# Design review: a minibinder against Chitinophaga molybdenum cofactor cytidylyltransferase

This site mixes exposed aromatic, isoleucine and proline side chains with arginines and carboxylates, so a binder has to cover nonpolar surface while accommodating charges of both signs. The target is molybdenum cofactor cytidylyltransferase from Chitinophaga, and the binder is a helical protein of 93 residues. All structures and binding outcomes here are computed predictions, not measurements.

Target sequence: MTGIIILAAGASQRLGQPKQLLPFRGSTLLGKITSTAIESNIGPVLVTLGAFAEQVKPALASLHCKVTVNHHWEAGMGNTVAFGVTEFLRIYTNVSKLFLLVCDQPFIDARLLHRMQALRSPIVACRYEYNIGTPALFSEPYFAALQALQGSTGAKKLLTTHKDQVATIDFPEGIIDIDTIKDYHELLAQ

Starting binder: SPDAERDAEAIWIYLILLVILHKKVREFVAEKRASGMGGASPEELARRARERFGPFADDFDAWLRRHASPSMSEEIIRELQAQKDAVFRRGAQ

Backbone model:
């Protein structure tokens, strides 16, 4: 089966609030991406928290997902990915593929995830500008490499190391974050 | 209607992408002016920006075709594409 891991361990804040809790489309950033993942019907959803975990957890209370906390989130994105993949594989058996999502990309939708799942490549990633990144879908041969990630380098290291095994999907809206949306609205107000 | 709502969202996201492209072009032009191209015309700087960001901007059109409904008017699509093409000239000013 295919699982979905949402990486939400970061310490970013805006106006004294964790970025995960910023309002978006009648919910929070984290609440909305988690609901999107659940409603996709792809498979089980695990949310990996870290910084502000106790403050952030209530945003997930009504959602049908599992929640885990990486207490070593300060070690970096690589540590958080390794932790999240290890936790997912401990909870669930017969896992053939894993999605890695971040809550910083508010325009991730089920159509994108299904398009990615339809490709037969061992790794599927998104392309925005000249970069590739999340959402990313890894097949089982890459799980051990994900579990071995350390430091600040996230899954992007595997995307570059194994580029001949990566298919890409255009996701130009993946570059849009909540700060960009706010800048656009300020421009219209002038 | 579902098509109208879908098309409105697609247009909204496309316009945000144009704001991002405009910022990237302005930053690129400022960098080039600071690094020894201070005498280059806005037209030459726009051409260089088009070379740098053209492939990224091309993704916007493929994206629009996938996200807009089949009934979105070709006139609206042409207008969005014209605005995208003008970003390079405006950002190089």
């Amino acid at each position: 089966m295919t699982g979905i891991i949402i990486l939400a361990a970061g310490a970013s804040q805006r106006l004294g609030q964790p970025k995960q809790l910023l309002p978006f489309r009648g919910s929070t950033l984290l609440g909305k991406i988690t609901s999107t993942a659940i409603e996709s019907n792809i498979g089980p959803v695990l949310v990996t928290l870290g910084a502000f975990a106790e403050q952030v957890k209530p945003a997930l209370a009504s959602l049908h997902c599992k929640v885990t906390v990486n207490h070593h989130w300060e070690a970096g994105m690589g540590n958080t990915v390794a932790f999240g993949v290890t936790e997912f594989l401990r909870i669930y058996t017969n896992v053939s593929k894993l999605f890695l999502l971040v809550c910083d990309q508010p325009f991730i939708d089920a159509r994108l995830l299904h398009r990615m799942q339809a490709l037969r490549s061992p790794i599927v990633a998104c392309r925005y500008e000249y970069n590739i990144g999340t959402p990313a879908l890894f097949s089982e041969p890459y799980f051990a490499a994900l579990q071995a990630l350390q430091g600040s380098t996230g899954a992007k290291k595997l995307l570059t190391t194994h580029k001949d095994q990566v298919a890409t999907i255009d996701f130009p809206e993946g570059i849009i974050d909540i700060d960009t949306i706010k800048d656009y609205h300020e421009l219209l107000a002038q | 209607s579902p098509d109208a709502e879908r098309d409105a969202e697609a247009i909204w996201i496309y316009l945000i992408l144009l704001v991002i492209l405009h910022k990237k072009v302005r930053e690129f032009v400022a960098e080039k002016r600071a690094s020894g191209m201070g005498g280059a015309s806005p037209e030459e700087l726009a051409r260089r920006a088009r070379e740098r960001f053209g492939p990224f901007a091309d993704d916007f059109d493929a994206w629009l075709r996938r996200h807009a409904s089949p009934s979105m008017s070709e006139e609206i699509i042409r207008e969005l594409q014209a605005q995208k093409d003008a970003v390079f000239r405006r950002g190089a000013q």

In the starting model, binder helix 1 runs across target F107, I176 and Y184, while helix 2 lies against target Y128, E129, Y130 and P172. Each round makes one mutation in the current lead, the best design so far, and is judged against it.

Round 1. Against the target, F56N makes for a far worse predicted binder. On helix 2, F56 rests against target Y128, E129 and I175, and with asparagine the complex cannot be modelled reliably. A small polar amide probably cannot replace the ring's broad nonpolar surface. F56 stays.

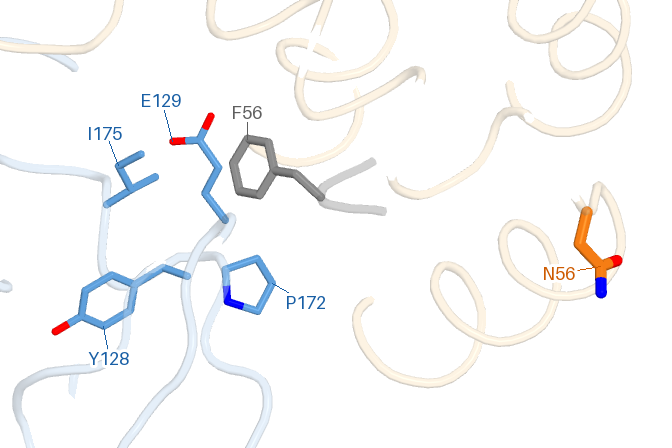
F56N laid onto the earlier design's pose, with the old side chain gray, the new one orange, and target Y128, E129, P172 and I175 blue. Each close-up shows one of several predicted models, with close polar atoms joined by dashes; the description keeps to bonds found in a majority of the models.

Round 2. Following I16F, the complex shows severely impaired predicted binding. I16, on helix 1, sits against target I176 and Y184, whereas the phenylalanine variant finds no dependable binding position. Both residues are hydrophobic, so the ring's bulk and rigidity are the likely problem. The lead keeps I16.

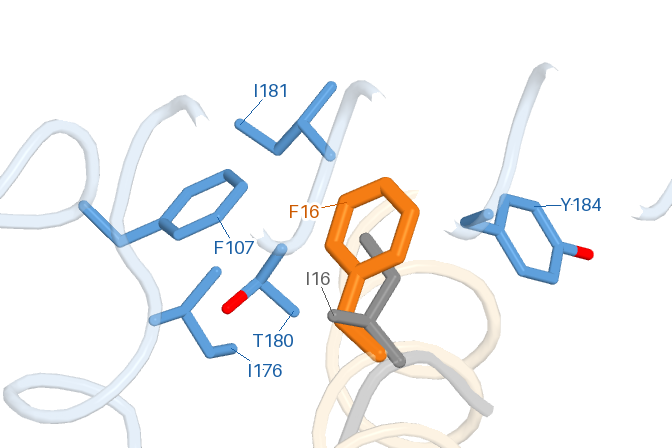
I16F beside target F107, I176, I181 and Y184.

Round 3. Here is what I13Y does to this binder: it sharply lowers predicted affinity. I13 contacts target F107 from helix 1, but tyrosine leaves the binder's placement uncertain. A larger, hydroxyl-bearing ring may not fit here, and the mutation is dropped.

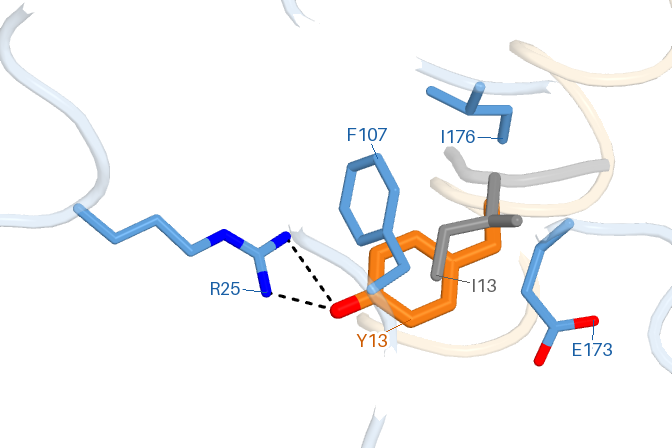
I13Y with target R25, F107, E173 and I176.

Round 4. With W12E, predicted affinity for the target improves. The helix 1 tryptophan touches target F107 and Y184; glutamate keeps only Y184. Binder L17 gains target I175, while binder V19 loses Y184. Removing the bulky ring may let the helix settle differently, though the contacts do not clearly explain the gain. W12E enters the current lead.

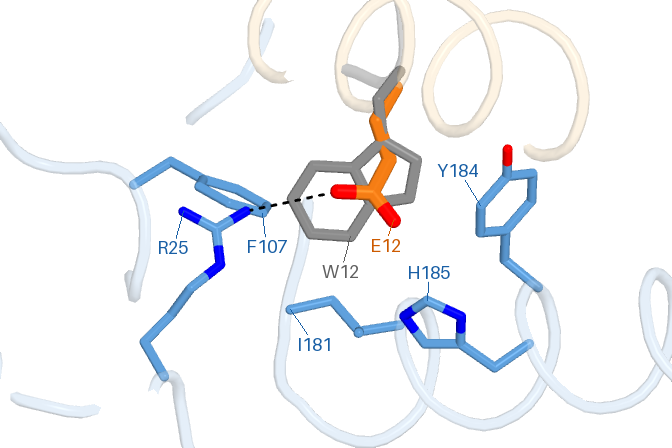
W12E among target R25, F107, I181 and Y184.

Round 5. What P55H produces is essentially unaltered predicted binding. The helix 2 proline leans on target Y130, while histidine has no lasting target contact. Binder R52 adds a hydrogen bond to Y130 and binder F53 comes against it, which may offset the loss. The lead retains P55.

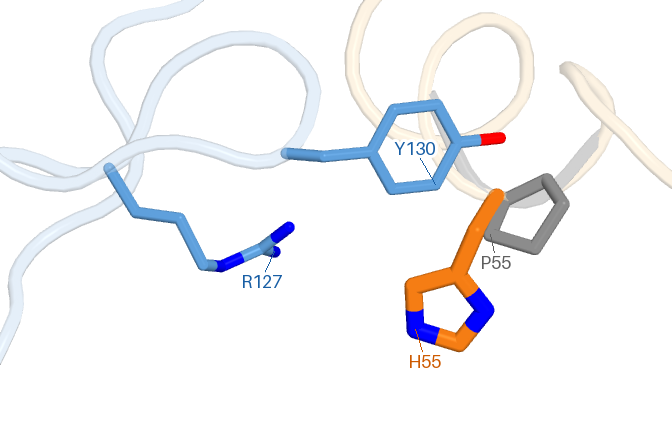
P55H near target R127 and Y130.

Round 6. Bearing I20V, the binder is predicted to bind more strongly. I20, on helix 1, reaches target I175, I176 and T180; valine, one carbon smaller, meets only I175. Binder V19 regains target Y184, and binder L17 lets go of I175. The smaller branched side chain may seat the helix more comfortably despite touching less. V20 is carried forward with E12.

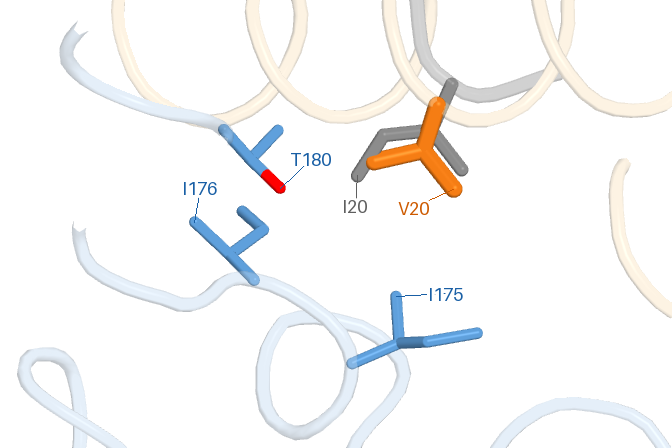
I20V alongside target I175, I176 and T180.

Round 7. Q81I makes for a binder of about the same predicted strength. Neither residue at this helix 3 position engages the target consistently, which probably explains the indifference, although binder L17 loses its contact with target P172. The mutation is not kept.

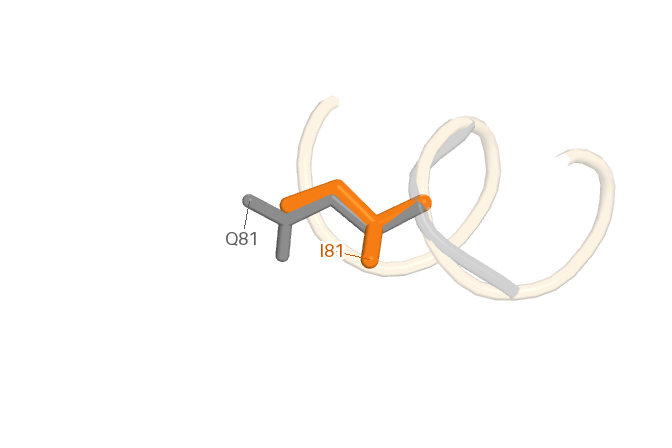
Q81I, with no target residue close enough to draw.

Round 8. Following I13R, modelled binding is greatly impaired. Arginine preserves the contact with target F107 and adds a salt bridge to target E173, but brings positive charge close to target R25. Binder E9 and H67 also stop packing against target R25 and R111, respectively. Repulsion and extra length plausibly outweigh the new ion pair. I13 stays.

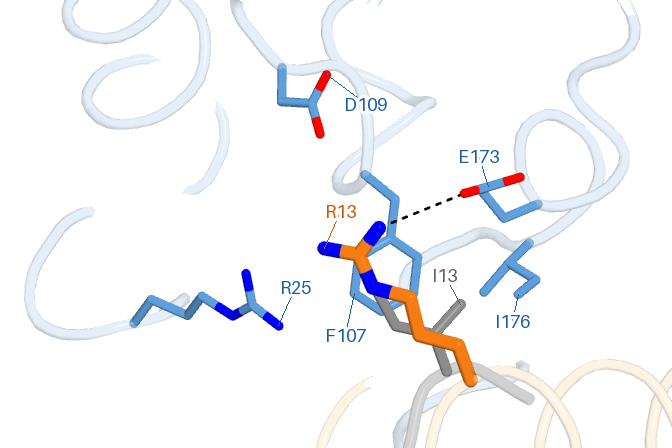
I13R with target R25, F107, D109 and E173.

Round 9. D59M raises this binder's predicted affinity. In the current lead, D59 on helix 2 touches target P172 and lies near the like charge of target D170. Methionine lies along target R127, D170 and P172, and binder F56 gains target Y128 and P172. A flexible, neutral chain likely relieves repulsion while adding packing. M59 joins the lead.

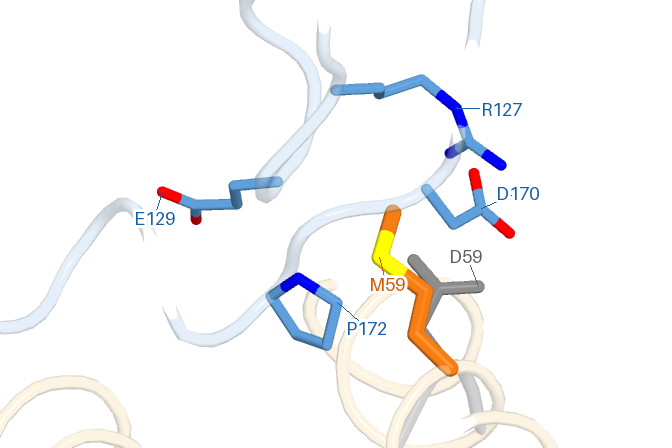
D59M beside target R127, E129, D170 and P172.

Round 10. With I16M, computed affinity is roughly maintained. Methionine keeps target I176 and Y184 and extends to F107 and I181. Binder V19 trades target L187 for Y184, and binder V20 picks up target T180. A flexible nonpolar chain seems tolerated, but its wider reach brings no clear benefit, so I16 remains.

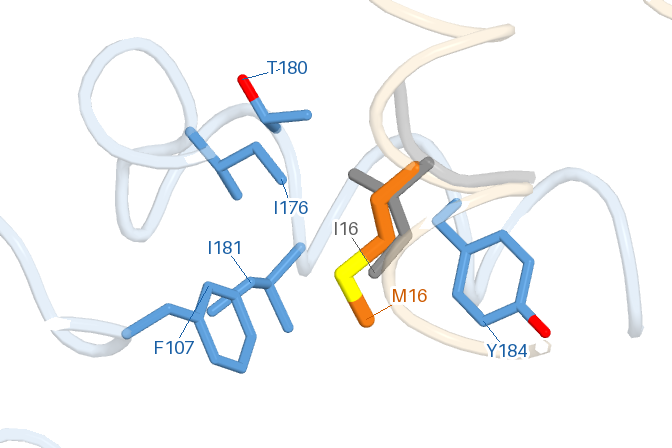
I16M among target F107, I176, I181 and Y184.

Round 11. What I13R produces, now in the lead carrying M59, is weaker predicted binding. Like isoleucine, arginine touches target F107, but it again sits near target R25, this time without the salt bridge. Binder L17 gains target E173, and binder K24 replaces V20 against target I175. Charge repulsion remains a plausible cause, and the lead is unchanged.

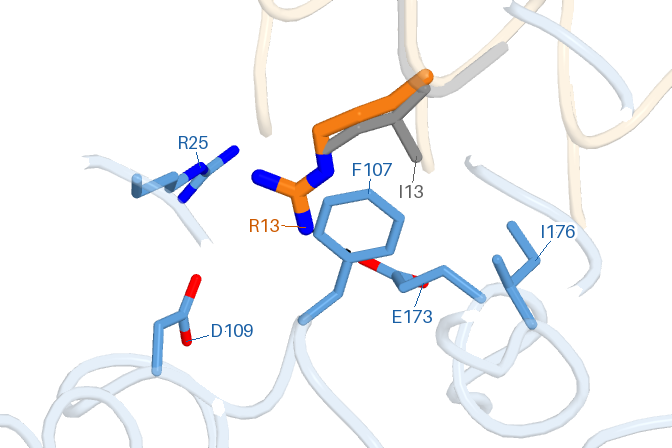
I13R near target R25, F107, E173 and I176.

Round 12. Bearing I16R, the binder is expected to bind far less strongly. Arginine keeps target I176 and Y184, adds F107 and I181, and hydrogen bonds to the I181 backbone. Binder E12 also forms a salt bridge with target R25. Methionine reaches the same residues without penalty, which points to the cost of burying a bulky charged group among nonpolar side chains. I16 is retained.

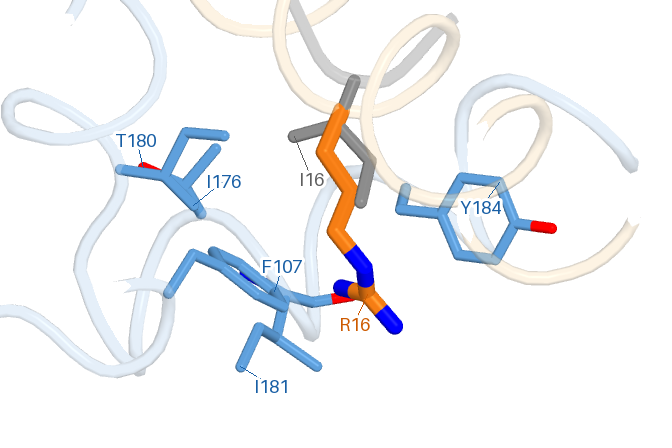
I16R alongside target F107, I176, I181 and Y184.

Round 13. Against the target, M59Y makes for a much worse predicted binder. Tyrosine meets target R127, D170 and P172, as methionine does, and adds a hydrogen bond to R127. The contacts do not explain the drop, though a rigid ring may fit less easily than a pliable chain. M59 stays.

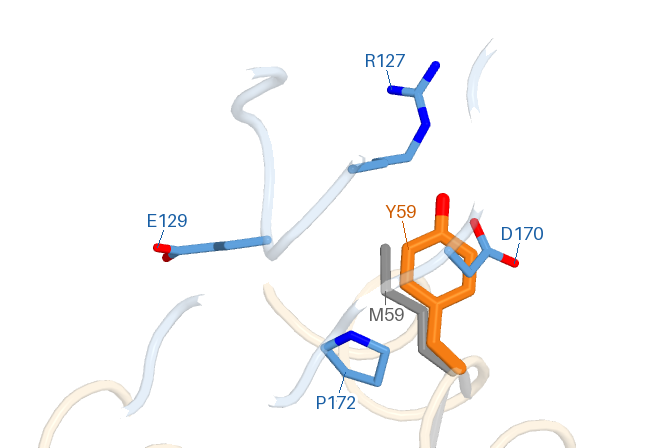
M59Y with target R127, E129, D170 and P172.

Round 14. Following L17F, the complex shows impaired predicted binding. L17, on helix 1, contacts target P172 and I176, and phenylalanine adds E173. On helix 2, however, binder F56 loses target Y128 and P172, and binder R66 no longer rests on target R115. The larger ring may nudge that helix out of place. The lead keeps L17.

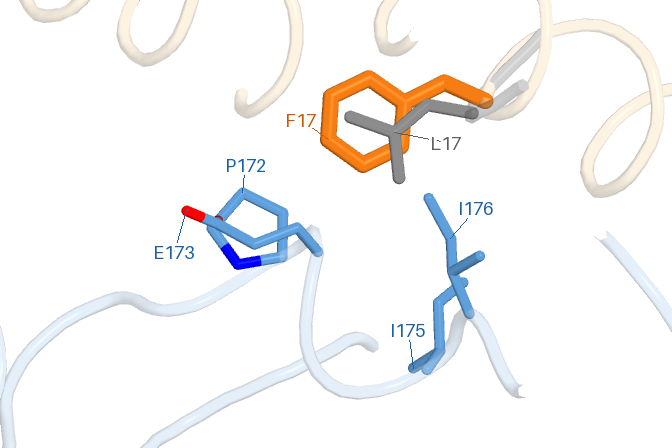
L17F beside target P172, E173, I175 and I176.

Round 15. F56V lowers this binder's predicted affinity. Phenylalanine spans target Y128, E129, P172 and I175, whereas valine reaches only E129 and Y130. Binder L17 gains target I175, and binder H67 loses target R111. Together with the asparagine result, this suggests that the position needs the ring's reach, which a small hydrophobe cannot supply. F56 remains.

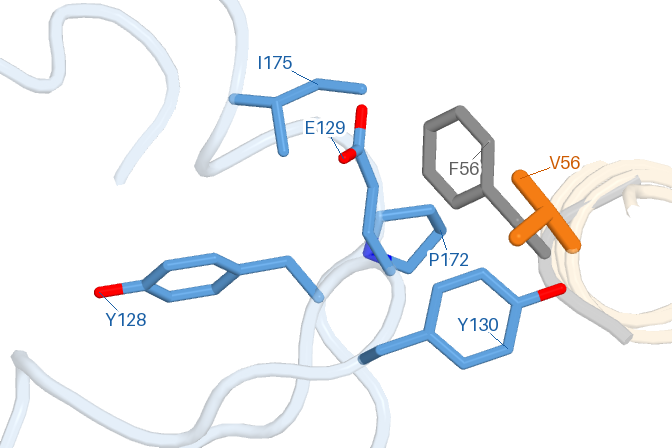
F56V among target Y128, E129, Y130, P172 and I175.

The best design in the series is W12E/I20V/D59M. It is predicted to bind far better than the start, and its interface is modelled with confidence.

Final binder: SPDAERDAEAIEIYLILLVVLHKKVREFVAEKRASGMGGASPEELARRARERFGPFADMFDAWLRRHASPSMSEEIIRELQAQKDAVFRRGAQ

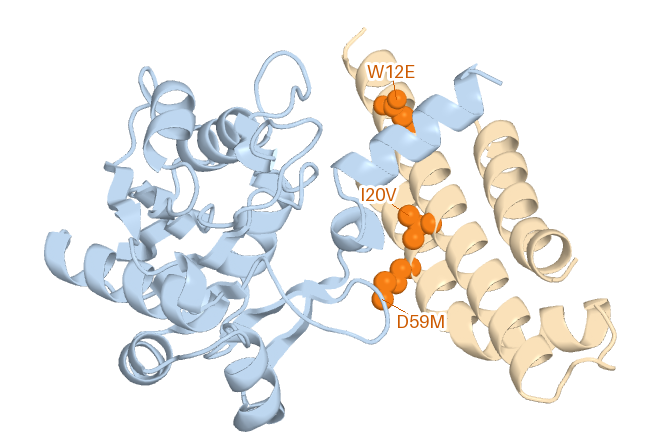
The whole final complex, with the target pale blue, the binder pale orange and the W12E/I20V/D59M side chains as orange spheres.

The predictions favor a closely fitted nonpolar core. On helix 1, binder I13, I16 and L17 supply medium-sized aliphatic side chains to target F107, P172, I176 and Y184, with methionine also tolerated at 16. On helix 2, they favor a phenylalanine ring at 56 over target Y128, E129, P172 and I175, and flexible, neutral methionine at 59 beside target D170. Glutamate is preferred to tryptophan at binder position 12 and valine to isoleucine at 20, while 55 and 81 are indifferent to the mutations tried.

In the binder, the models disfavor aromatic rings at 13, 16, 17 and 59, small side chains at 56, arginine at 13 or 16, and aspartate at 59. An added hydrogen bond or salt bridge is not expected to rescue a side chain whose size or charge suits its surroundings poorly.